The target is a DUF3231 domain-containing protein from Bacillaceae.

Target sequence: MCNKNDEKNTISSSELGTLWLTYQEKTLILRVLEYFIAKADDQHAMNIMGGCWQELDHYVMQMEKIFESEGAAIPKGFTKKDVHLEAPKLYDNGFDIMFLRILKEVSCTSYKFNCLKL

Starting nanobody, numbered sequentially along the chain: ELQLVESGGGLVQAGGSLTVSCAASGFTFSDYNAGWSRQAPGKERELVAMIAYFGYRNYADTVEGRFTISRDNAKNTLYLQMNSLKPEDTAMYYCVAVDRDRRGFKVENYEYWGQGTQVTVSG

Modelled complex:
Amino acid sequence: MCNKNDEKNTISSSELGTLWLTYQEKTLILRVLEYFIAKADDQHAMNIMGGCWQELDHYVMQMEKIFESEGAAIPKGFTKKDVHLEAPKLYDNGFDIMFLRILKEVSCTSYKFNCLKL
Amino acid sequence: ELQLVESGGGLVQAGGSLTVSCAASGFTFSDYNAGWSRQAPGKERELVAMIAYFGYRNYADTVEGRFTISRDNAKNTLYLQMNSLKPEDTAMYYCVAVDRDRRGFKVENYEYWGQGTQVTVSG
């Protein structure tokens, strides 16, 4: 599932399809992080998750630039309208960090969260 | 129409503290990424603090540990608490905002700017 062919050259249609799937995943994780940060009551956890969010948002921005440079439409992905930040917290303390640790284990090395040095 | 009005600027001695505030009308801060930018005479504008719509806070290295951004959703007001002030913190301080669908980590991404409030730190 991981692909290290996201370098400068014109990308193949299979590479573009892989990028599309990665975009869906990363925008989903952004929305999860936003909800976790909105409900965080521990500043240390919020700072870690905030760092993860910023790192991931940068990767999403780079993917958008690649779609544009290839003349492709930027996928919709998961948007900020997919999550209600006002909803009550649905999990106990610690769930958010553990969930992110599991996601780190399934990410490809090219897209690993450096912010999760837990 | 979206408007941002800063207040609380003034003259303060080095090592002192000051809080500036920003009252917003025409929107709620929960729908926006918001922050504080400053511009000293002869210098470029610099984003010193921001708070994302979901609550993540970020600070310029030059102010981290000394400045704290916060917001009060009930009053629709953004704050910047400035402690351990230095003469180099002297600048015009602007409240800034951008739609939550836009990225808000760089000063050039901010669409809405207040009139500014002057902070002067005497050594």

All structures and binding effects here are computed rather than measured, and they may be mistaken.

## Step 1: CDR2 and CDR3

Q: In what direction, if any, would A52->L, R100->P and G104->K move binding?

A: Sharply upward, by prediction. Binder L52 now packs on target W53 and binder K104 hydrogen-bonds to target Y23, where the smaller originals make no steady contact. Proline gives up the arginine's hydrogen bonds to target K80. The pose shifts, pairing binder K106 with target E68 and parting binder R103 from target D57. No single mutation can take the credit, and all three carry forward as the new parent.

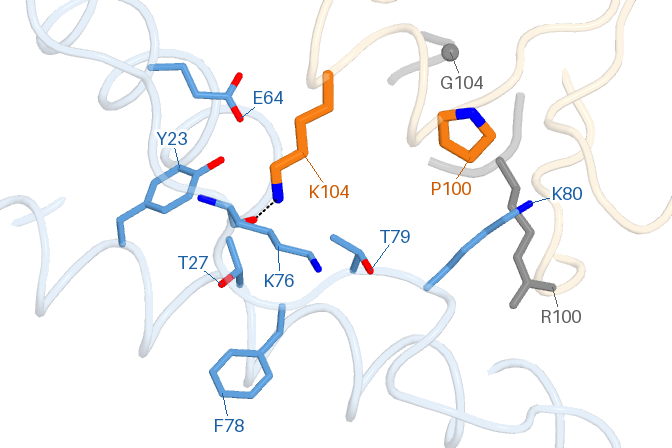
G104->K and R100->P near target Y23, K76 and K80, with the old binder laid onto the new pose, old side chains gray, new ones orange and target residues blue. Only one of the repeated predictions is pictured each time, with dashes for its possible hydrogen bonds; some don't hold up in repeat predictions, and the text doesn't count them.

## Step 2: Positions 54, 101 and 104

Q: If F54->H, D101->Y and K104->L were made, would you call the result a stronger or weaker binder?

A: Much weaker, as predicted, with no reliable pose. In the parent, binder F54 packs on target E34, I37 and W53, a largely nonpolar patch that polar histidine may suit poorly. The other mutations replace residues touching target T79, K80 and Y23, so the cause remains open.

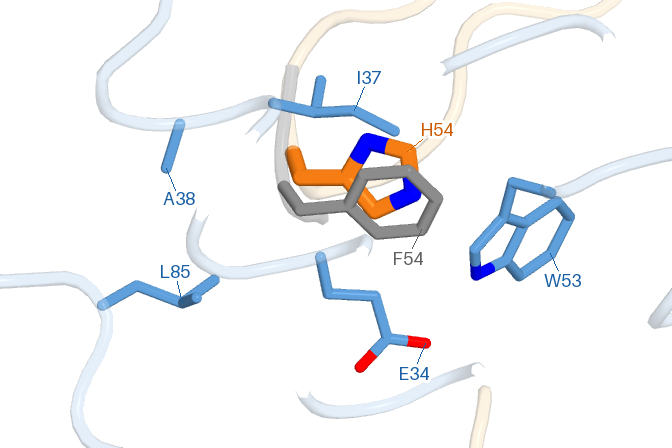
F54->H beside target E34, I37 and W53.

## Step 3: Positions 52, 54 and 104

Q: What would you expect from L52->M, F54->Y and K104->N?

A: Expect weaker binding. Methionine and tyrosine keep their predecessors' packing partners, but the shorter asparagine loses the hydrogen bond to target Y23. Contacts with target Q54 and E68 also go, although binder R102 gains salt bridges to target D57 and E64. The parent stays.

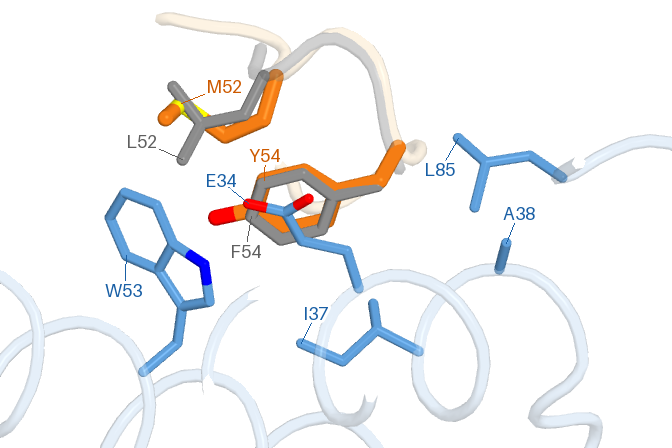
F54->Y and L52->M near target E34, I37 and W53.

## Step 4: Leucine at 54

Q: After F54->L, how well does this binder bind?

A: Far less well, the prediction says, and no convincing pose emerges. Leucine is still hydrophobic, so that property alone seems insufficient at this CDR2 position. Target E34, I37 and W53 probably suit the broad, flat phenyl ring better than a branched chain.

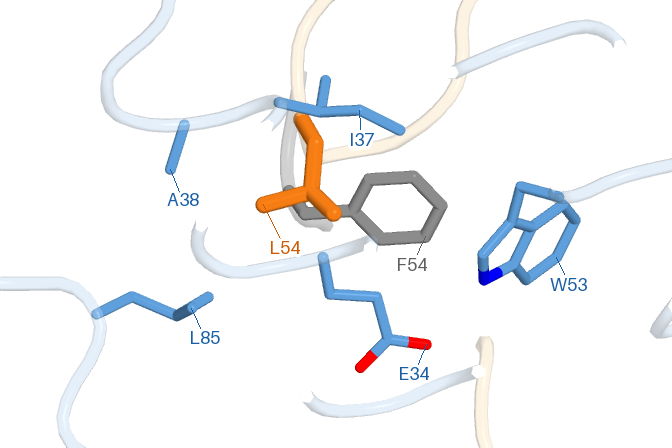
F54->L beside target E34, I37 and W53.

## Step 5: A mutation in each loop

Q: What do D31->Y, Y53->Q and K106->Y do to affinity?

A: They lower the predicted affinity. Binder Y53 hydrogen-bonds to target E34 and packs on target E34, K80 and L85, whereas glutamine only grazes the last two. Binder position 31 loses its backbone hydrogen bond to target K80, and position 106 its salt bridge to target E68. The shifted pose brings new contacts, which apparently do not compensate.

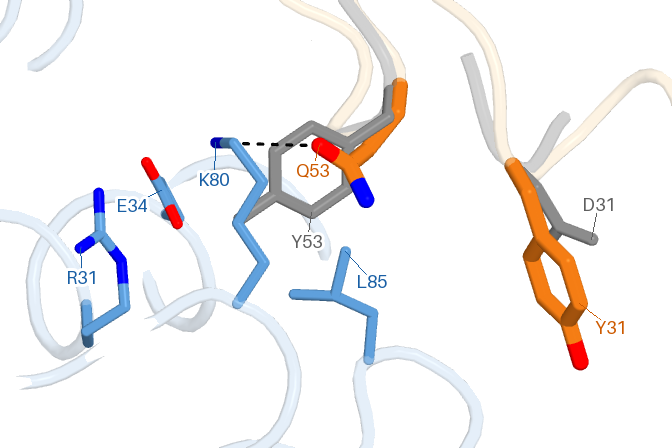
Y53->Q and D31->Y near target E34, K80 and L85.

## Step 6: Neighbours in CDR2

Q: How do L52->F, Y53->Q and F54->K alter recognition of the target?

A: Predicted recognition worsens greatly, leaving no dependable pose. The mutations enlarge the side chain facing target W53, remove the ring against target K80 and L85, and put a charge where the parent meets target I37. Any of these could contribute.

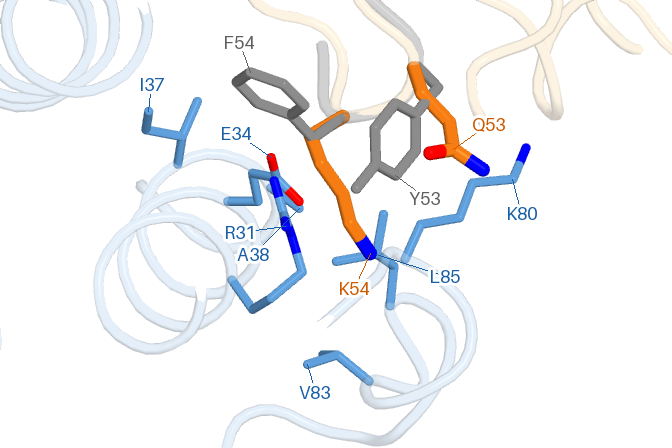
F54->K and Y53->Q, laid onto the parent's pose, near target E34, I37, K80 and L85.

## Step 7: Leucine at 53

Q: Which way, if any, would Y53->L move binding?

A: Steeply downward in the prediction, which cannot place the binder with confidence. Leucine has neither a hydroxyl for target E34 nor a ring to lay against target K80 and L85. This lone mutation suggests that the tyrosine helps anchor the binder.

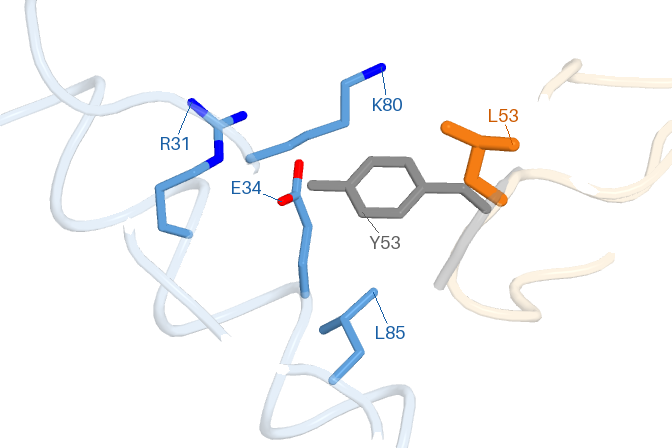
Y53->L beside target E34, K80 and L85.

## Step 8: Positions 31, 54 and 105

Q: Would D31->E, F54->I and F105->Q make a stronger or weaker binder?

A: A far weaker one, by prediction, with no settled pose. Isoleucine removes the ring facing target I37 and W53, as leucine does in step 4, which may be explanation enough. However, the ring on target K76 also goes, and the residue meeting target K80 lengthens.

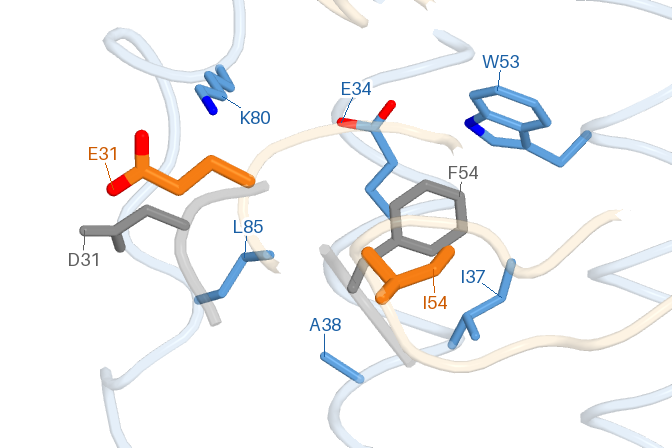
F54->I and D31->E near target I37, W53 and K80.

## Step 9: Glutamate at 100

Q: What would you expect if P100->E were applied to CDR3?

A: Expect weaker binding. Proline only brushes target K80, and glutamate makes no steady contact despite its complementary charge. Binder F105 also leaves target K76. Perhaps proline's rigidity helps shape the loop.

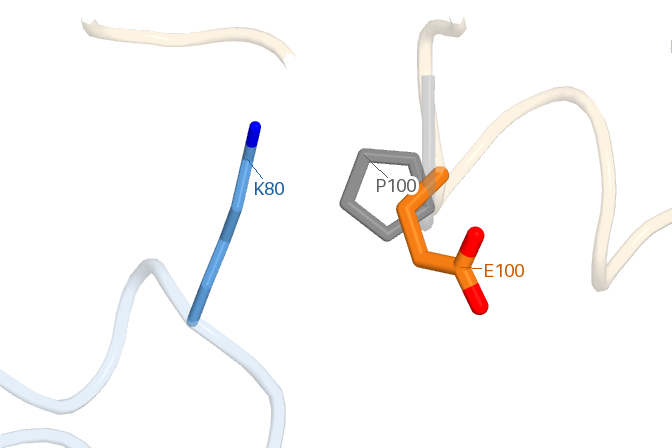
P100->E beside target K80.

## Step 10: Arginine at 105

Q: After F105->R, how well does the nanobody bind?

A: Better than before, by prediction. The CDR3 ring's packing on target K76 goes and arginine finds no steady partner, so the benefit looks indirect. In the shifted pose, binder R102 gains a salt bridge to target D57 and packs on target M61. Binder D31 trades its backbone hydrogen bond to target K80 for a salt bridge, while binder K104 releases target Y23. This design becomes the parent.

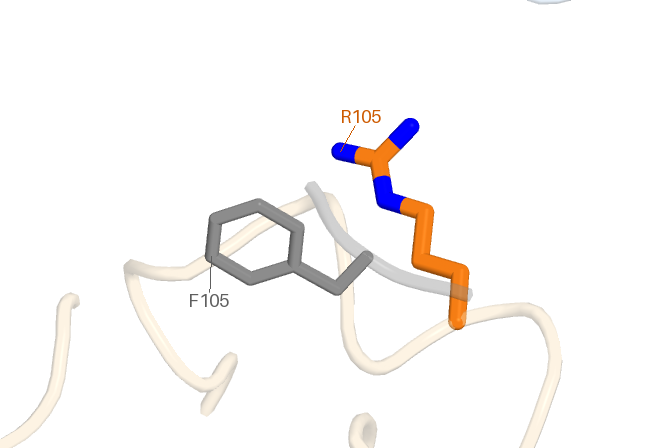
F105->R, with the old binder laid onto the new pose and no target residue close enough to draw.

## Step 11: Tyrosine at 54

Q: What does F54->Y alone do to affinity?

A: It lowers predicted affinity greatly. The ring keeps its partners, and a backbone hydrogen bond to target A38 appears. Yet despite other new contacts, binder L52, Y56 and R103 lose their packing on target W53, Q54 and I74, respectively. Accommodating the hydroxyl may unsettle the fit, though the contacts hardly explain so large a loss.

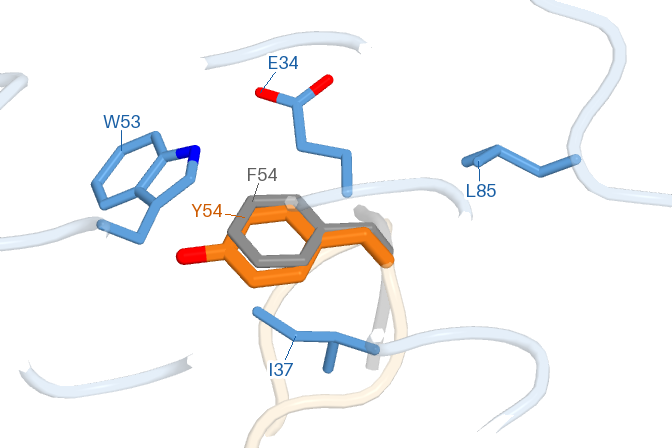
F54->Y beside target E34, I37 and W53.

## Step 12: Positions 53, 102 and 103

Q: How do Y53->E, R102->Y and R103->Q alter recognition?

A: Modelled recognition worsens sharply. Glutamate forms a salt bridge with target K80 but sits near the like charge of target E34. Replacing the arginines removes salt bridges to target D57 and E64 and packing on target M61, I74 and K76. The pose shifts, and binder D31 loses its salt bridge.

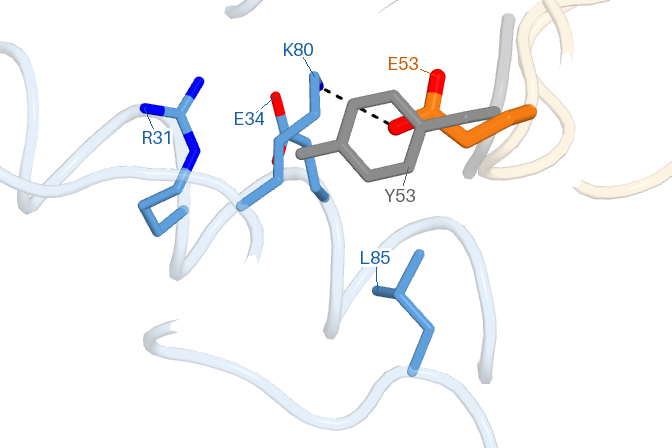
Y53->E beside target E34, K80 and L85.

## Step 13: Asparagine at 53

Q: In what direction, if any, would Y53->N move binding?

A: Downward, by prediction. Asparagine loses the hydrogen bond and packing with target E34 and only skims target K80 and L85. Although polar, it is probably too short to stand in for tyrosine.

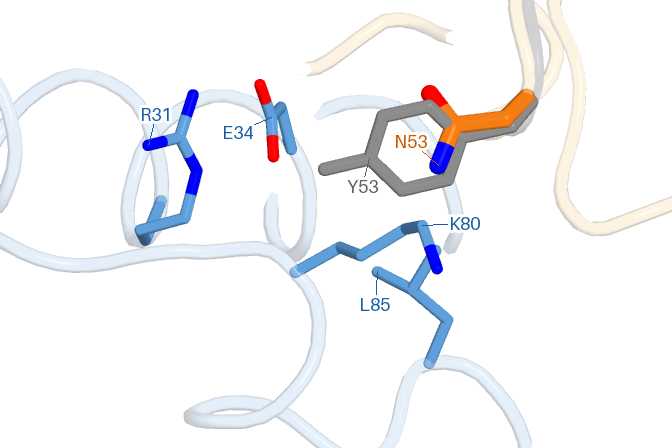
Y53->N beside target E34, K80 and L85.

## Step 14: Lysine at 58

Q: With N58->K, would you call the binder stronger or weaker?

A: Neither; predicted binding is comparable. This CDR2 position exchanges a hydrogen bond to target Q54 for packing on the same residue, apparently an even trade. The parent keeps asparagine.

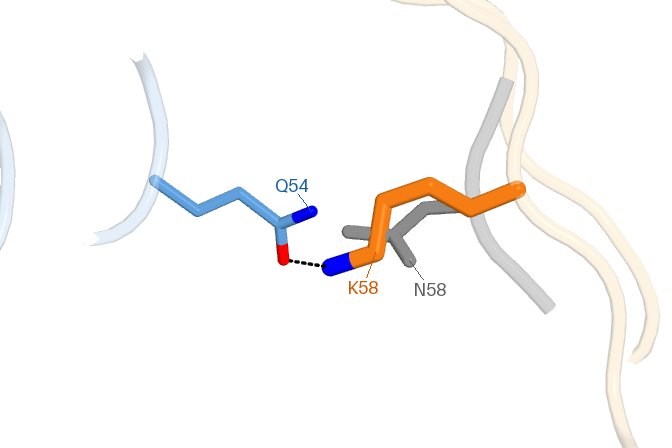
N58->K beside target Q54.

## Step 15: Along CDR3

Q: What would you expect from P100->F, R103->N and K104->V?

A: Expect much weaker binding. Phenylalanine packs on target K80, as proline does in this parent, and neither residue at binder position 104 makes steady contact. Position 103 leaves target I74 and K76 for target M61, which binder R102 releases. Binder D31 also loses its salt bridge, so the shifted pose may be to blame.

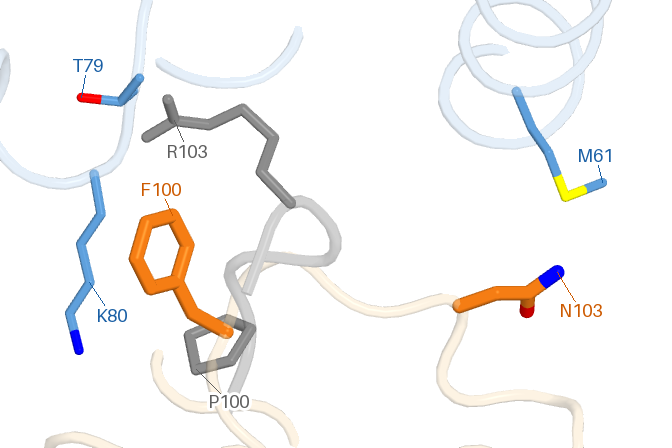
R103->N and P100->F near target M61, T79 and K80, with the old binder laid onto the new pose.

## Step 16: Arginine at 56

Q: After Y56->R, how well does this binder bind?

A: About as well as before, by prediction. This CDR2 tyrosine packs on target G50 and Q54. Arginine still covers the glycine and hydrogen-bonds to its backbone and to the glutamine, plausibly making up for the ring. The parent is unchanged.

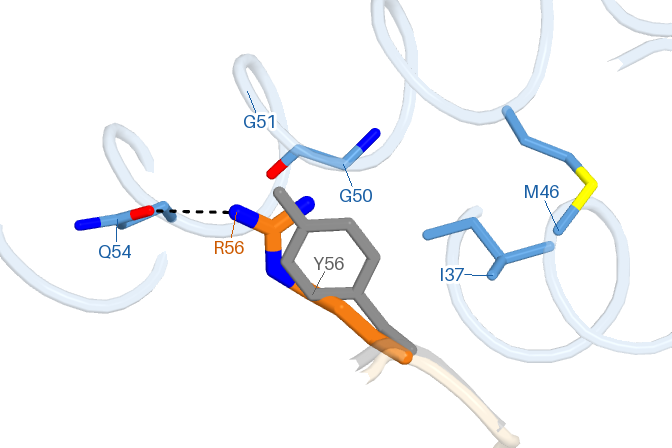
Y56->R near target M46, G50 and Q54.

## Step 17: Positions 31, 53 and 103

Q: What do D31->Y, Y53->E and R103->V do to affinity?

A: They lower computed affinity a great deal. The salt bridge to target K80 passes from binder position 31 to 53, where glutamate again faces target E34 and is probably repelled. Valine just reaches target I74, whereas the longer arginine packs on both it and target K76.

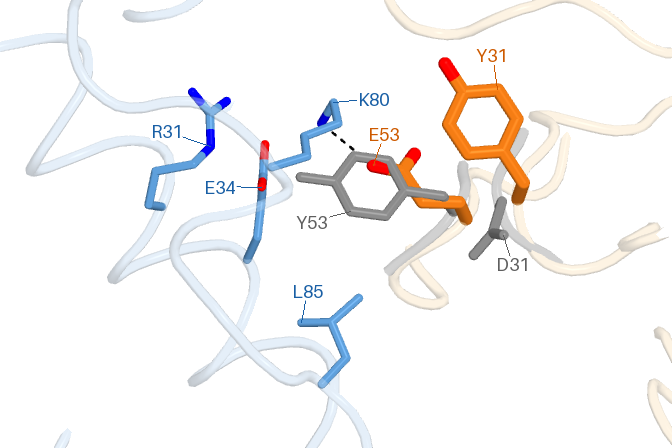
Y53->E and D31->Y near target E34, K80 and L85.

## Step 18: Glycine at 102

Q: How does R102->G alter the way the binder recognises the target?

A: Predicted recognition worsens. Glycine loses the salt bridges to target D57 and E64 and the packing on target M61. The pose shifts and binder R103 leaves target I74 and K76, suggesting that binder R102 also steadies its neighbour.

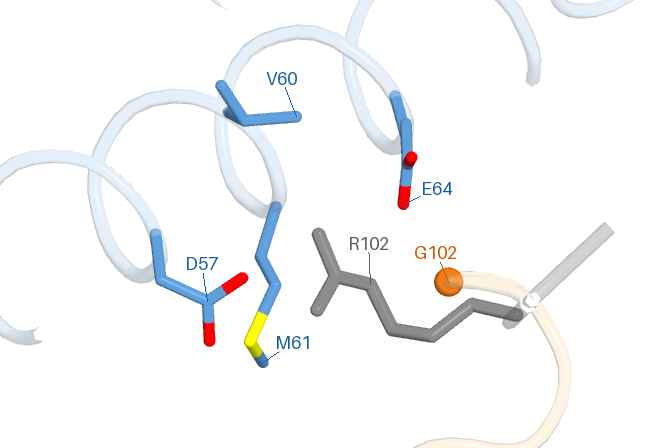
R102->G beside target D57, M61 and E64.

## The resulting design

The best design is the parent from step 10, carrying A52->L, R100->P, G104->K and F105->R. It is predicted to bind far better than the starting nanobody, with moderate confidence in the modelled interface.

Final sequence: ELQLVESGGGLVQAGGSLTVSCAASGFTFSDYNAGWSRQAPGKERELVAMILYFGYRNYADTVEGRFTISRDNAKNTLYLQMNSLKPEDTAMYYCVAVDPDRRKRKVENYEYWGQGTQVTVSG

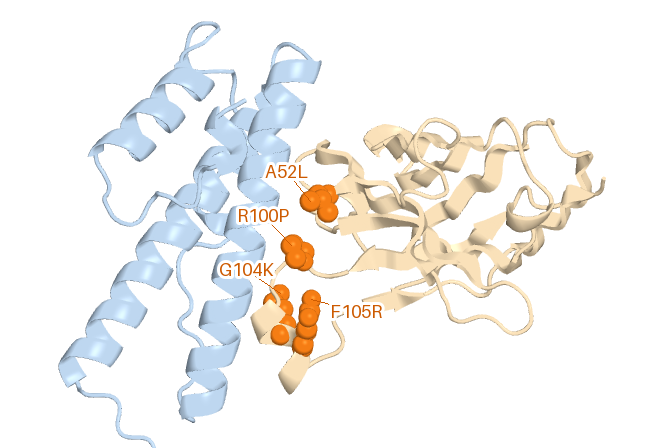
The whole final complex, target pale blue and binder pale orange, with side chains that differ from the start as orange spheres.

## What this target wants

The predictions favor two particular rings in CDR2: tyrosine at 53 for target E34, K80 and L85, and phenylalanine at 54 for target E34, I37 and W53. Binder L52 adds nonpolar packing beside them, though its contribution is never isolated. Binder positions 56 and 58 are more forgiving, accepting arginine and lysine respectively.

Around this core, the favored design matches charges: binder R102 with target D57 and E64, binder D31 with target K80, and binder K106 with target E68. Only the first is tested alone. In CDR3, proline is preferred to glutamate at 100, a long side chain at 103 reaches target I74 and K76, and arginine beats phenylalanine at 105 without steady contact of its own.

The predictions argue against placing an acid near target E34, stripping the side chain from binder position 102, or replacing the rings at binder positions 53 and 54, even by a mutation as modest as F54->Y.